How does a binder grip a surface on which oily side chains and charges lie side by side? Covering nonpolar groups is generally favorable, but covering a charge strips away its water, and something has to make up for that loss. This was the problem posed by a largely helical site on our target, a type II toxin-antitoxin system RelE/ParE family toxin from Phenylobacterium.

The target sequence, possibly one domain of the protein, was: MKVLISGPAQSDLRAAFEFLREHNPRTAFAQMDDLLATIRGLEDLSARGRLGRIAGTRELVARTGHVIAYLLRADAVVILRIRHGRQDWPA

The starting binder was this nanobody: QVQLVESGGGLVQPGGSLRLSCAASGFTIDNYATGWFRQDPGKEREFVAALYQLIGITAYADSVKGRFTISRDNAKNTLYLQMNNPKPEDTAVYYCARLLGMSSMTNPGNVEYWGQGTQVTVSS

Predicted structure:
Amino acid sequence: MKVLISGPAQSDLRAAFEFLREHNPRTAFAQMDDLLATIRGLEDLSARGRLGRIAGTRELVARTGHVIAYLLRADAVVILRIRHGRQDWPA
Amino acid sequence: QVQLVESGGGLVQPGGSLRLSCAASGFTIDNYATGWFRQDPGKEREFVAALYQLIGITAYADSVKGRFTISRDNAKNTLYLQMNNPKPEDTAVYYCARLLGMSSMTNPGNVEYWGQGTQVTVSS
Repeated sequence: MKVLISGPAQSDLRAAFEFLREHNPRTAFAQMDDLLATIRGLEDLSARGRLGRIAGTRELVARTGHVIAYLLRADAVVILRIRHGRQDWPA
Repeated sequence: QVQLVESGGGLVQPGGSLRLSCAASGFTIDNYATGWFRQDPGKEREFVAALYQLIGITAYADSVKGRFTISRDNAKNTLYLQMNNPKPEDTAVYYCARLLGMSSMTNPGNVEYWGQGTQVTVSS
């Protein structure tokens, strides 16, 4: 399956990197690489995430502590949001 | 299939300019980290510049900062390297690359896909 990253998820990725660079600049690249690798891994293992809190979605927790919310379409995985555990998340 | 096809290489005089292009197919460049590397014969490929468009990051090797500019055209799915004020030491084969991540900048082994390369020669 291909992975599609929504506009909001792209903004979330930028915010995640900016936060990591500000607080942990030496590890920010490695942590972003790990996060991006986790997202790309959904090309092959698209159903590995748990059922999400929002109906019809799934969630996958990256080693960085980010939660990736996504949905499955017939031919694609659509990344909806990427949030750290301290951010508000759909209840 | 992912393909990266470089063009625009050639001979340039010191102090001149040259623009390299990399036409990407099989993926959208705005969703991936992409960049440029270069190689002298008998040496390992070295990092030149990278663009992580999704997170708004550009990075350059110290040797090219202020002289080279990486950019892209999403409508043409094409990555560019503008080479201003080139020096003889910039002579190399230049490769377009799709990167696994930001760590690829220090480790060419983390490059997912390479282009075929384009020769740039800066006259001495």

Every structure and every effect on binding described here came from computation, with nothing measured. Residues are numbered sequentially along each chain, without an antibody numbering scheme.

At the outset, the binder's CDR1 loop met the target's R40 and E43, CDR2 covered a patch that included I5, L13, F17 and L36, and CDR3 lay against F17, F29, M32 and D33. This design was our first baseline, and each candidate was built from, and compared with, the baseline of the moment.

## Candidate 1: L54S

In CDR2, the binder's L54 rested against the target's I5 and Q10 and made a backbone hydrogen bond to R14. With serine in its place, predicted affinity decreased. The model could not place this binder reliably, so we can only infer that a small polar side chain supplied too little nonpolar surface.

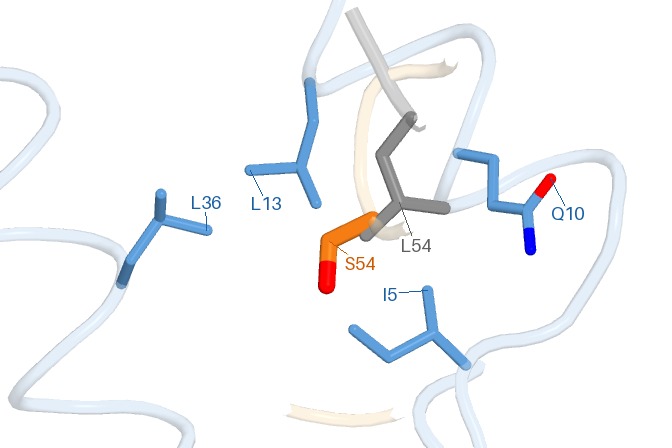
L54S beside the target's I5, Q10, L13 and L36, with the old side chain in gray, the new one in orange and target residues in blue. Only one of the repeated predictions is pictured each time, with dashes for its possible hydrogen bonds; the text follows the consensus of the predictions, so the two can differ.

## Candidate 2: L54I

The same leucine, lying on the target's I5 and Q10, was next exchanged for its isomer, isoleucine. Predicted affinity increased, and this became the baseline. I54 kept both neighbors and also reached the target's L36. The backbone bond to R14 passed to the binder's Q53, while its I55 left the target's L13. Branching closer to the backbone probably fitted this patch better.

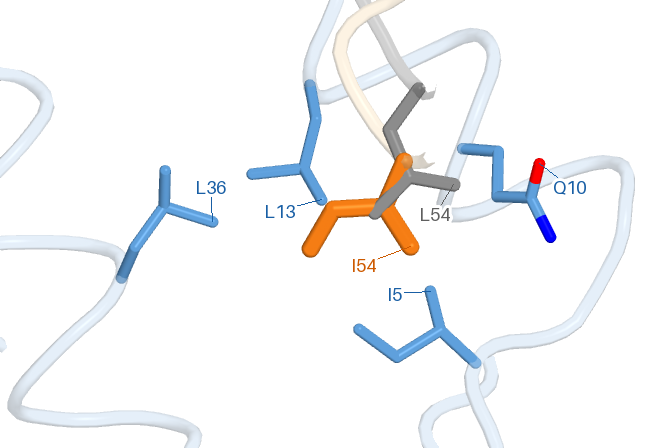
L54I among the target's I5, Q10, L13 and L36.

## Candidate 3: Y32R and Y52F

Two binder tyrosines were replaced together: Y32 in CDR1, which leaned on the target's R40, and Y52 in CDR2, which touched L36 and hydrogen-bonded to R40. Predicted affinity was about the same, so the baseline stood. R32 put a positive charge near the positive R40, and F52 had no lasting contact. New packing, by the binder's I55 on L13 and T106 on F29, may have compensated.

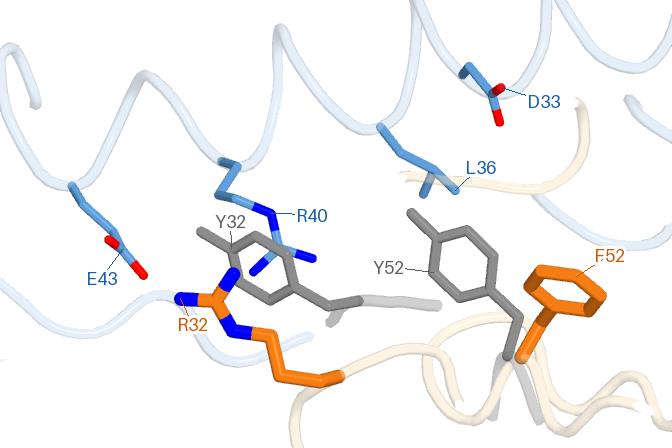
Y32R and Y52F with the target's D33, L36, R40 and E43.

## Candidate 4: I54V and G101L

One replacement shortened the binder's I54, which touched the target's I5, Q10 and L36; the other gave a side chain to G101 in CDR3, which only grazed D33. By the model, this candidate was more likely to bind, and both replacements were carried forward.

V54 gave up L36 but made the backbone bond to R14, L101 settled against D33, and the binder's Y32 gained a hydrogen bond to E43. Filling the space beside D33 may have helped, although neither replacement can take the credit alone.

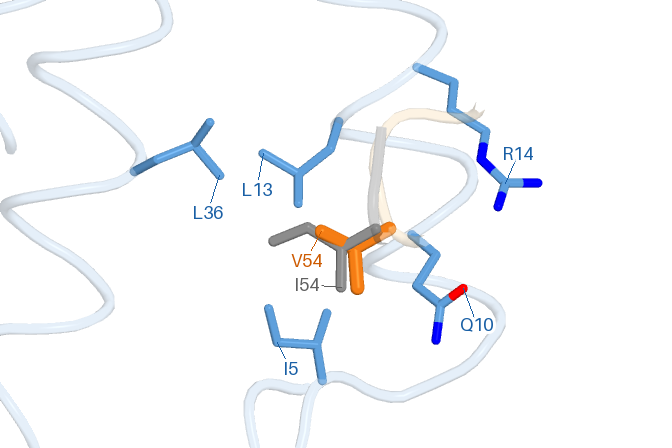
I54V with the target's I5, Q10, L13, R14 and L36.

## Candidate 5: Y52L

The binder's Y52, still against the target's L36 and hydrogen-bonded to R40, now became leucine. The result was an increase in predicted affinity and a new baseline. L52 itself only brushed those two residues, but the binder's N31 gained a backbone hydrogen bond to R40, and its V54 reached L13, while I55 lost L36. Removing the bulky ring plausibly let the neighboring residues seat themselves better.

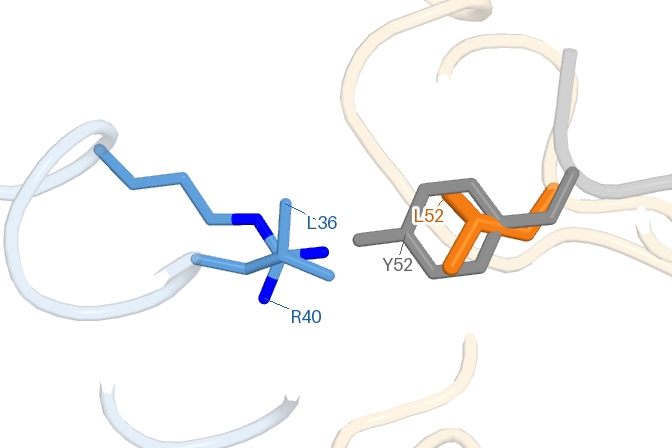
Y52L next to the target's L36 and R40.

## Candidate 6: M105Y

Tyrosine replaced M105, a CDR3 residue that by now had no regular partner on the target. Predicted affinity decreased sharply. Y105 found no partner either, yet the interface shifted: the binder's Y32 lost its bond to E43, and its V54 traded I5 and Q10 for L36. The ring may have disturbed the loops indirectly, at a cost that new contacts with the target's F17 and F29 did not repay.

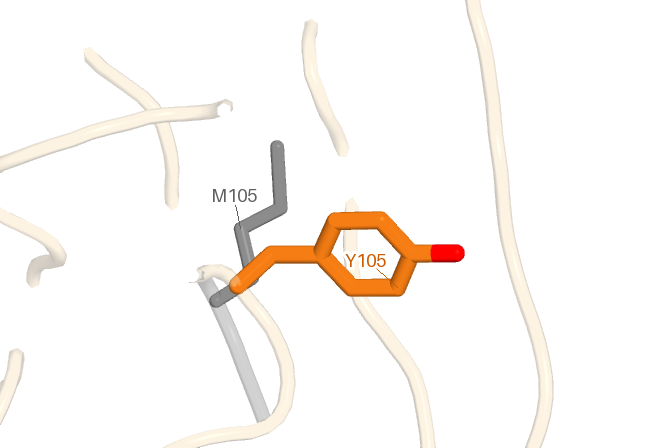
M105Y, with no target residue near enough to be drawn.

## Candidate 7: M102G

The binder's M102 lay against the target's F17 and F29, with its backbone hydrogen-bonded to D33. Cutting it back to glycine made the design far less likely to bind, by the model, and no dependable arrangement of the complex emerged. Methionine's flexible, sulfur-containing chain suits aromatic rings, and glycine presumably both removed that packing and loosened CDR3.

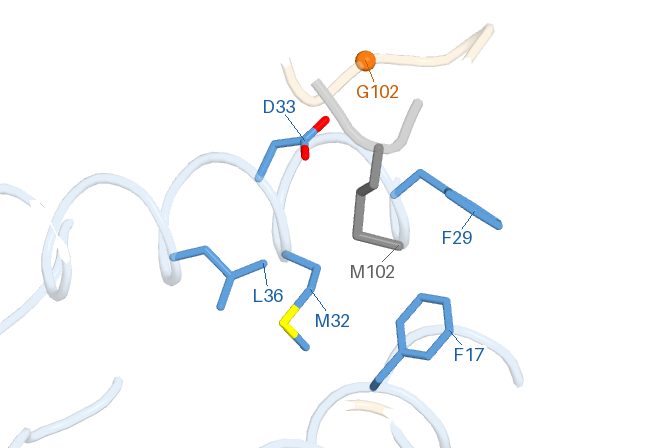
M102G laid onto the baseline's pose, with the target's F17, F29, M32, D33 and L36.

## Candidate 8: A33T

In the binder's CDR1, A33 made only glancing contact with the target's R40. When it became threonine, predicted affinity increased, and the replacement joined the baseline. T33 touched R40 just as lightly, and the binder's V54 lost its contact with L13, so the contacts did not explain the gain.

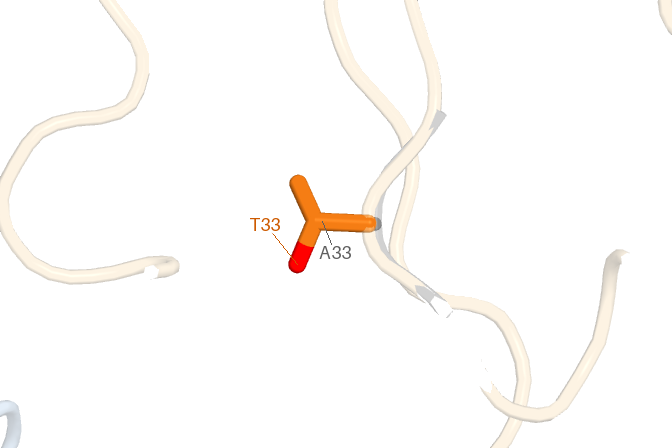
A33T on the binder, with no target residue within drawing distance.

## Candidate 9: I57A and S104G

Here two binder side chains were trimmed: I57, which sat on the target's F17, and S104, which had no consistent contact. A large decrease in predicted affinity followed. A57 still touched F17 and G104 remained unengaged, but the binder's M102 lost F17, even as a few contacts formed elsewhere. Thinner coverage of that ring or a floppier CDR3 could have been responsible; the two effects could not be separated.

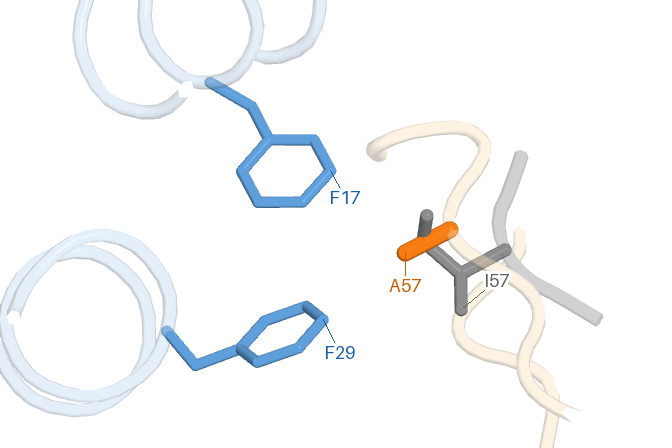
I57A near the target's F17 and F29.

## Candidate 10: I29S

Serine took the place of I29, a CDR1 residue with no persistent hold on the target. The model judged this candidate much less likely to bind. S29 skimmed the target's V3, while the binder's N31 lost its hydrogen bond to the V3 backbone. A nonpolar residue here often anchors CDR1 into the nanobody's core, so isoleucine may have been positioning its neighbors.

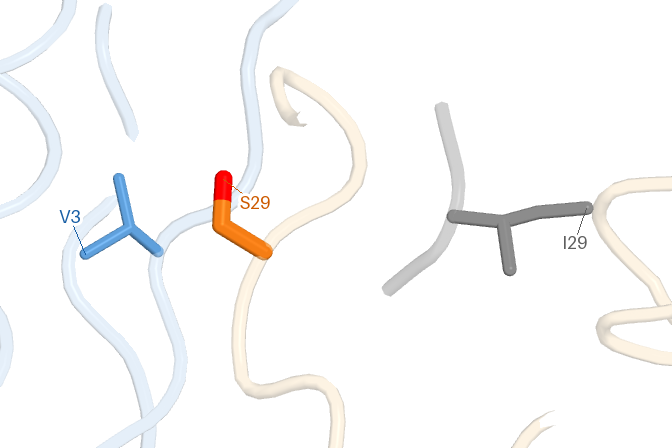
I29S near the target's V3, with the old binder laid onto the new pose.

## Candidate 11: M102G

Glycine was tried at binder position 102 again, now in the baseline carrying T33, where methionine touched the target's F17, F29, M32 and D33. Once more, predicted affinity decreased greatly, and the binder's placement was uncertain. Seeing this in a second background strengthened the inference that M102 served as an anchor.

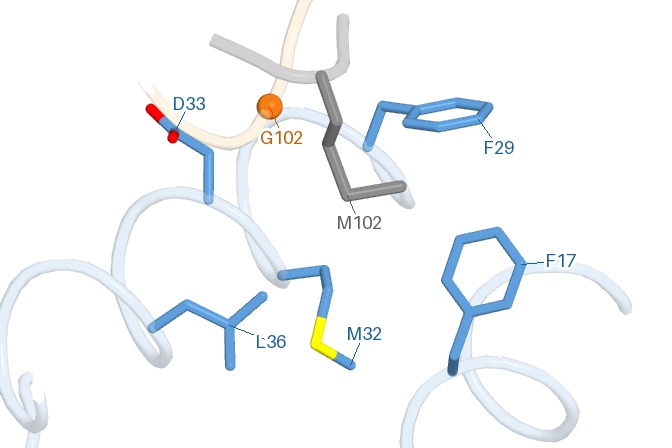
M102G amid the target's F17, F29, M32, D33 and L36.

## Candidate 12: Y32W

The binder's Y32, lying along the target's R40 and hydrogen-bonded to E43, was enlarged to tryptophan. This decreased predicted affinity. W32 kept the contact with R40, as aromatic rings readily do with arginine, but made no bond to E43. In this baseline, tyrosine's hydroxyl was apparently better placed to reach the carboxylate.

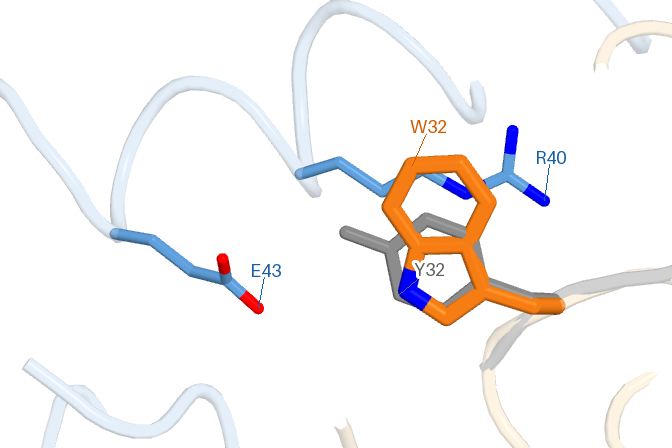
Y32W beside the target's R40 and E43.

## Candidate 13: I55D

Aspartate was substituted for I55 in CDR2, which nestled among the target's L13, F17 and M32. Binding became far less likely, by the model, and there was no trustworthy pose to inspect. The likely reason was the cost of pulling a carboxylate out of water into nonpolar surroundings, even with the target's R14 nearby.

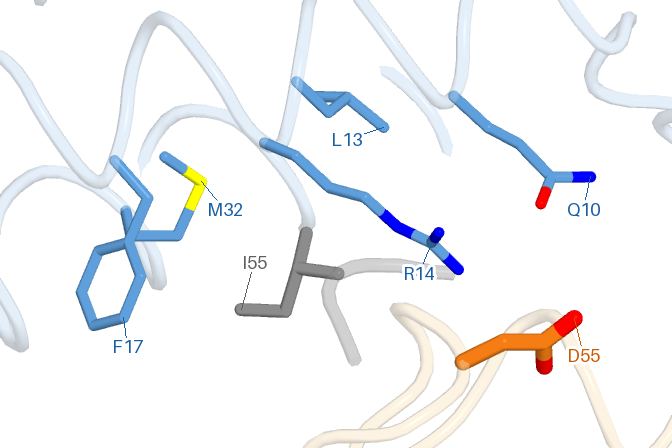
I55D laid onto the baseline's pose, with the target's Q10, L13, R14, F17 and M32.

## Candidate 14: L101I

The binder's L101, resting on the target's D33, was switched to isoleucine. Predicted affinity decreased. I101 still rested on D33, so the contacts offered no explanation. Perhaps branching next to the backbone suited this loop less well; notice that the same replacement had helped at position 54.

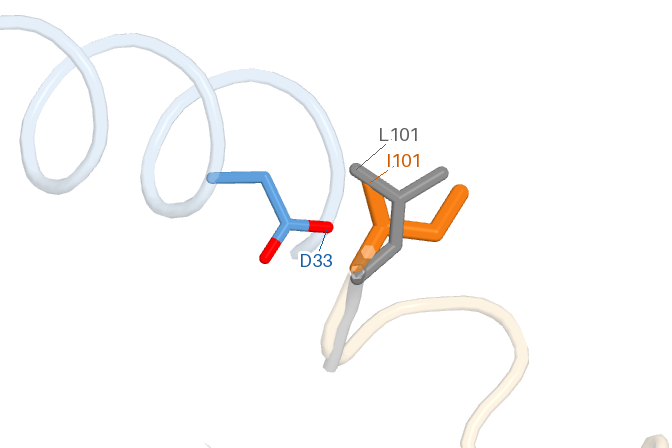
L101I against the target's D33.

## Candidate 15: G56P

Proline replaced G56, a CDR2 residue in faint contact with the target's R14. The decrease in predicted affinity was large, and the model settled on no clear complex. Glycine can adopt backbone angles that proline's ring forbids, so the replacement may have distorted the turn between the binder's I55 and I57.

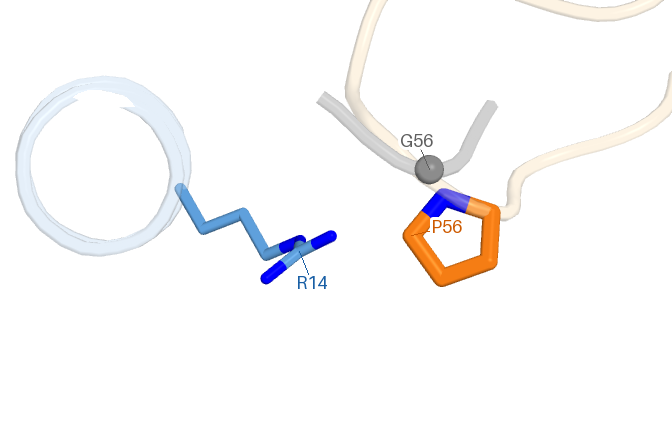
G56P close to the target's R14.

## Candidate 16: V54I and M102G

The binder's V54, which touched the target's Q10 and bonded through its backbone to R14, returned to isoleucine, while M102, on F17, F29, M32 and D33, became glycine. This candidate was modelled as much less likely to bind, and its contacts could not be assigned. Since M102G alone had done likewise, the result told us little about V54I.

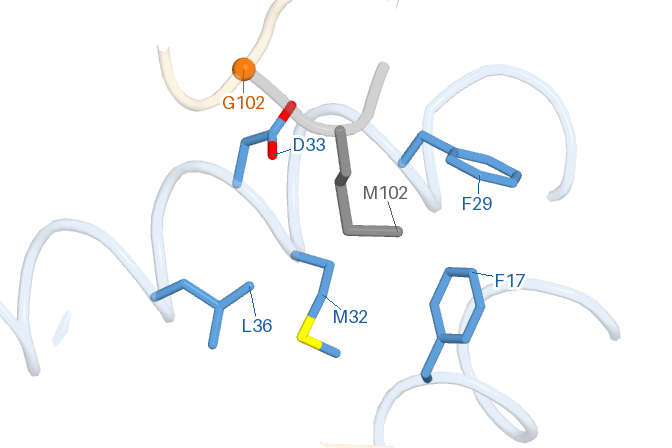
M102G with the variant laid onto the baseline's pose, beside the target's F17, F29, M32, D33 and L36.

## Candidate 17: L52N

The binder's L52, only lightly in touch with the target's L36 and R40, became asparagine, which is similar in size but polar. Predicted affinity decreased steeply. N52 still grazed L36, but the binder's I55 lost L13 and its M102 lost F17. This suggested that a compact nonpolar side chain at 52 supported the residues that did the packing.

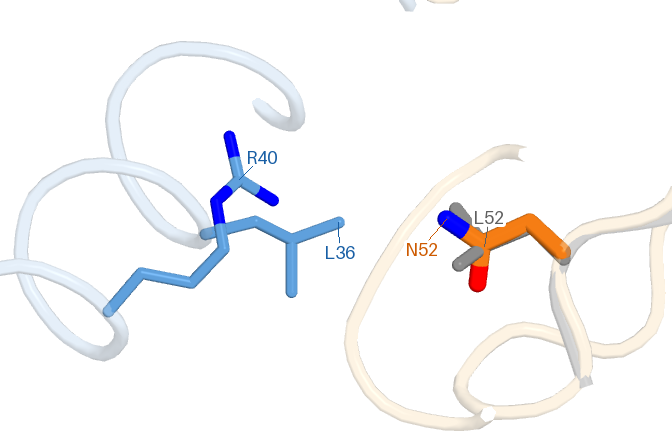
L52N with the target's L36 and R40.

## Candidate 18: L101P

Proline was put in place of the binder's L101, which lay against the target's D33. By the model, the design was far less likely to bind, and no convincing pose was found. Proline restricts the backbone and removes its amide hydrogen, which may have pulled the adjacent M102 and S103 out of position.

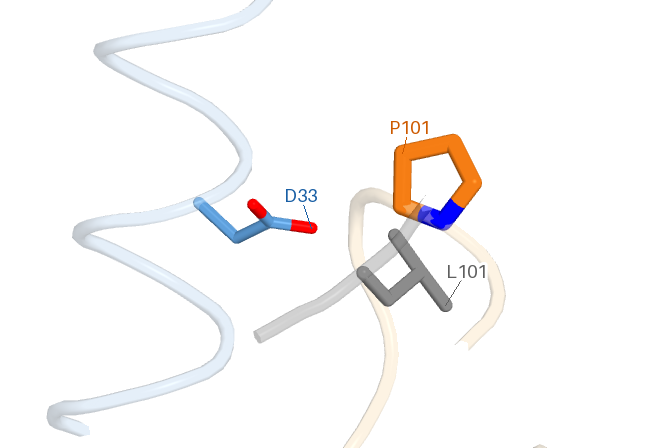
L101P beside the target's D33.

## What this target wants

The best design overall was candidate 8, which carried A33T, Y52L, L54V and G101L. Its predicted affinity was far above that of the starting nanobody, and its interface was modelled with confidence.

Its sequence was: QVQLVESGGGLVQPGGSLRLSCAASGFTIDNYTTGWFRQDPGKEREFVAALLQVIGITAYADSVKGRFTISRDNAKNTLYLQMNNPKPEDTAVYYCARLLLMSSMTNPGNVEYWGQGTQVTVSS

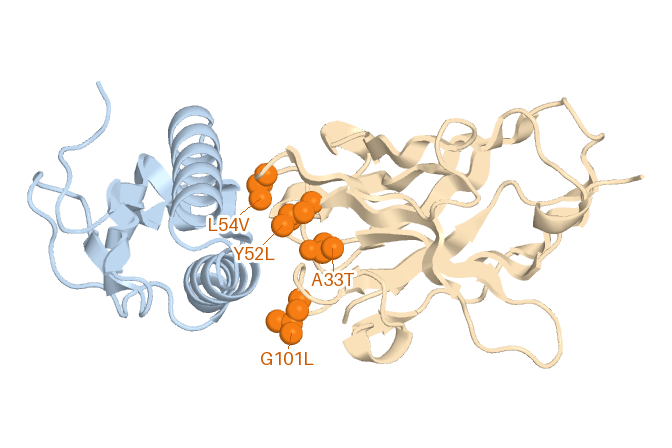
The whole final complex, with the target in pale blue, the binder in pale orange and the side chains that differ from the start as orange spheres.

The predictions favored, above all, nonpolar cover for the target's L13, F17, F29 and M32. The binder supplied it with isoleucines at 55 and 57 and methionine at 102. Beside these, a branched nonpolar residue suited position 54, and leucine was preferred to isoleucine at 101.

The favored design answered the target's charges with neutral hydrogen-bonding groups. R14 met the backbone of the binder's Q53 and V54, and D33 met the backbone of M102 and S103 along with the serine hydroxyl. Tyrosine at binder position 32 lay on R40 and bonded to E43, while N31 bonded to both R40 and the backbone of the target's V3.

Positions with little direct contact mattered too: the model favored isoleucine at binder position 29, threonine at 33, leucine at 52 and glycine at 56. It argued against stripping the side chain from 102, placing a negative charge at 55, using small polar residues at 29, 52 or 54, putting proline at 56 or 101, and introducing tryptophan at 32 or tyrosine at 105.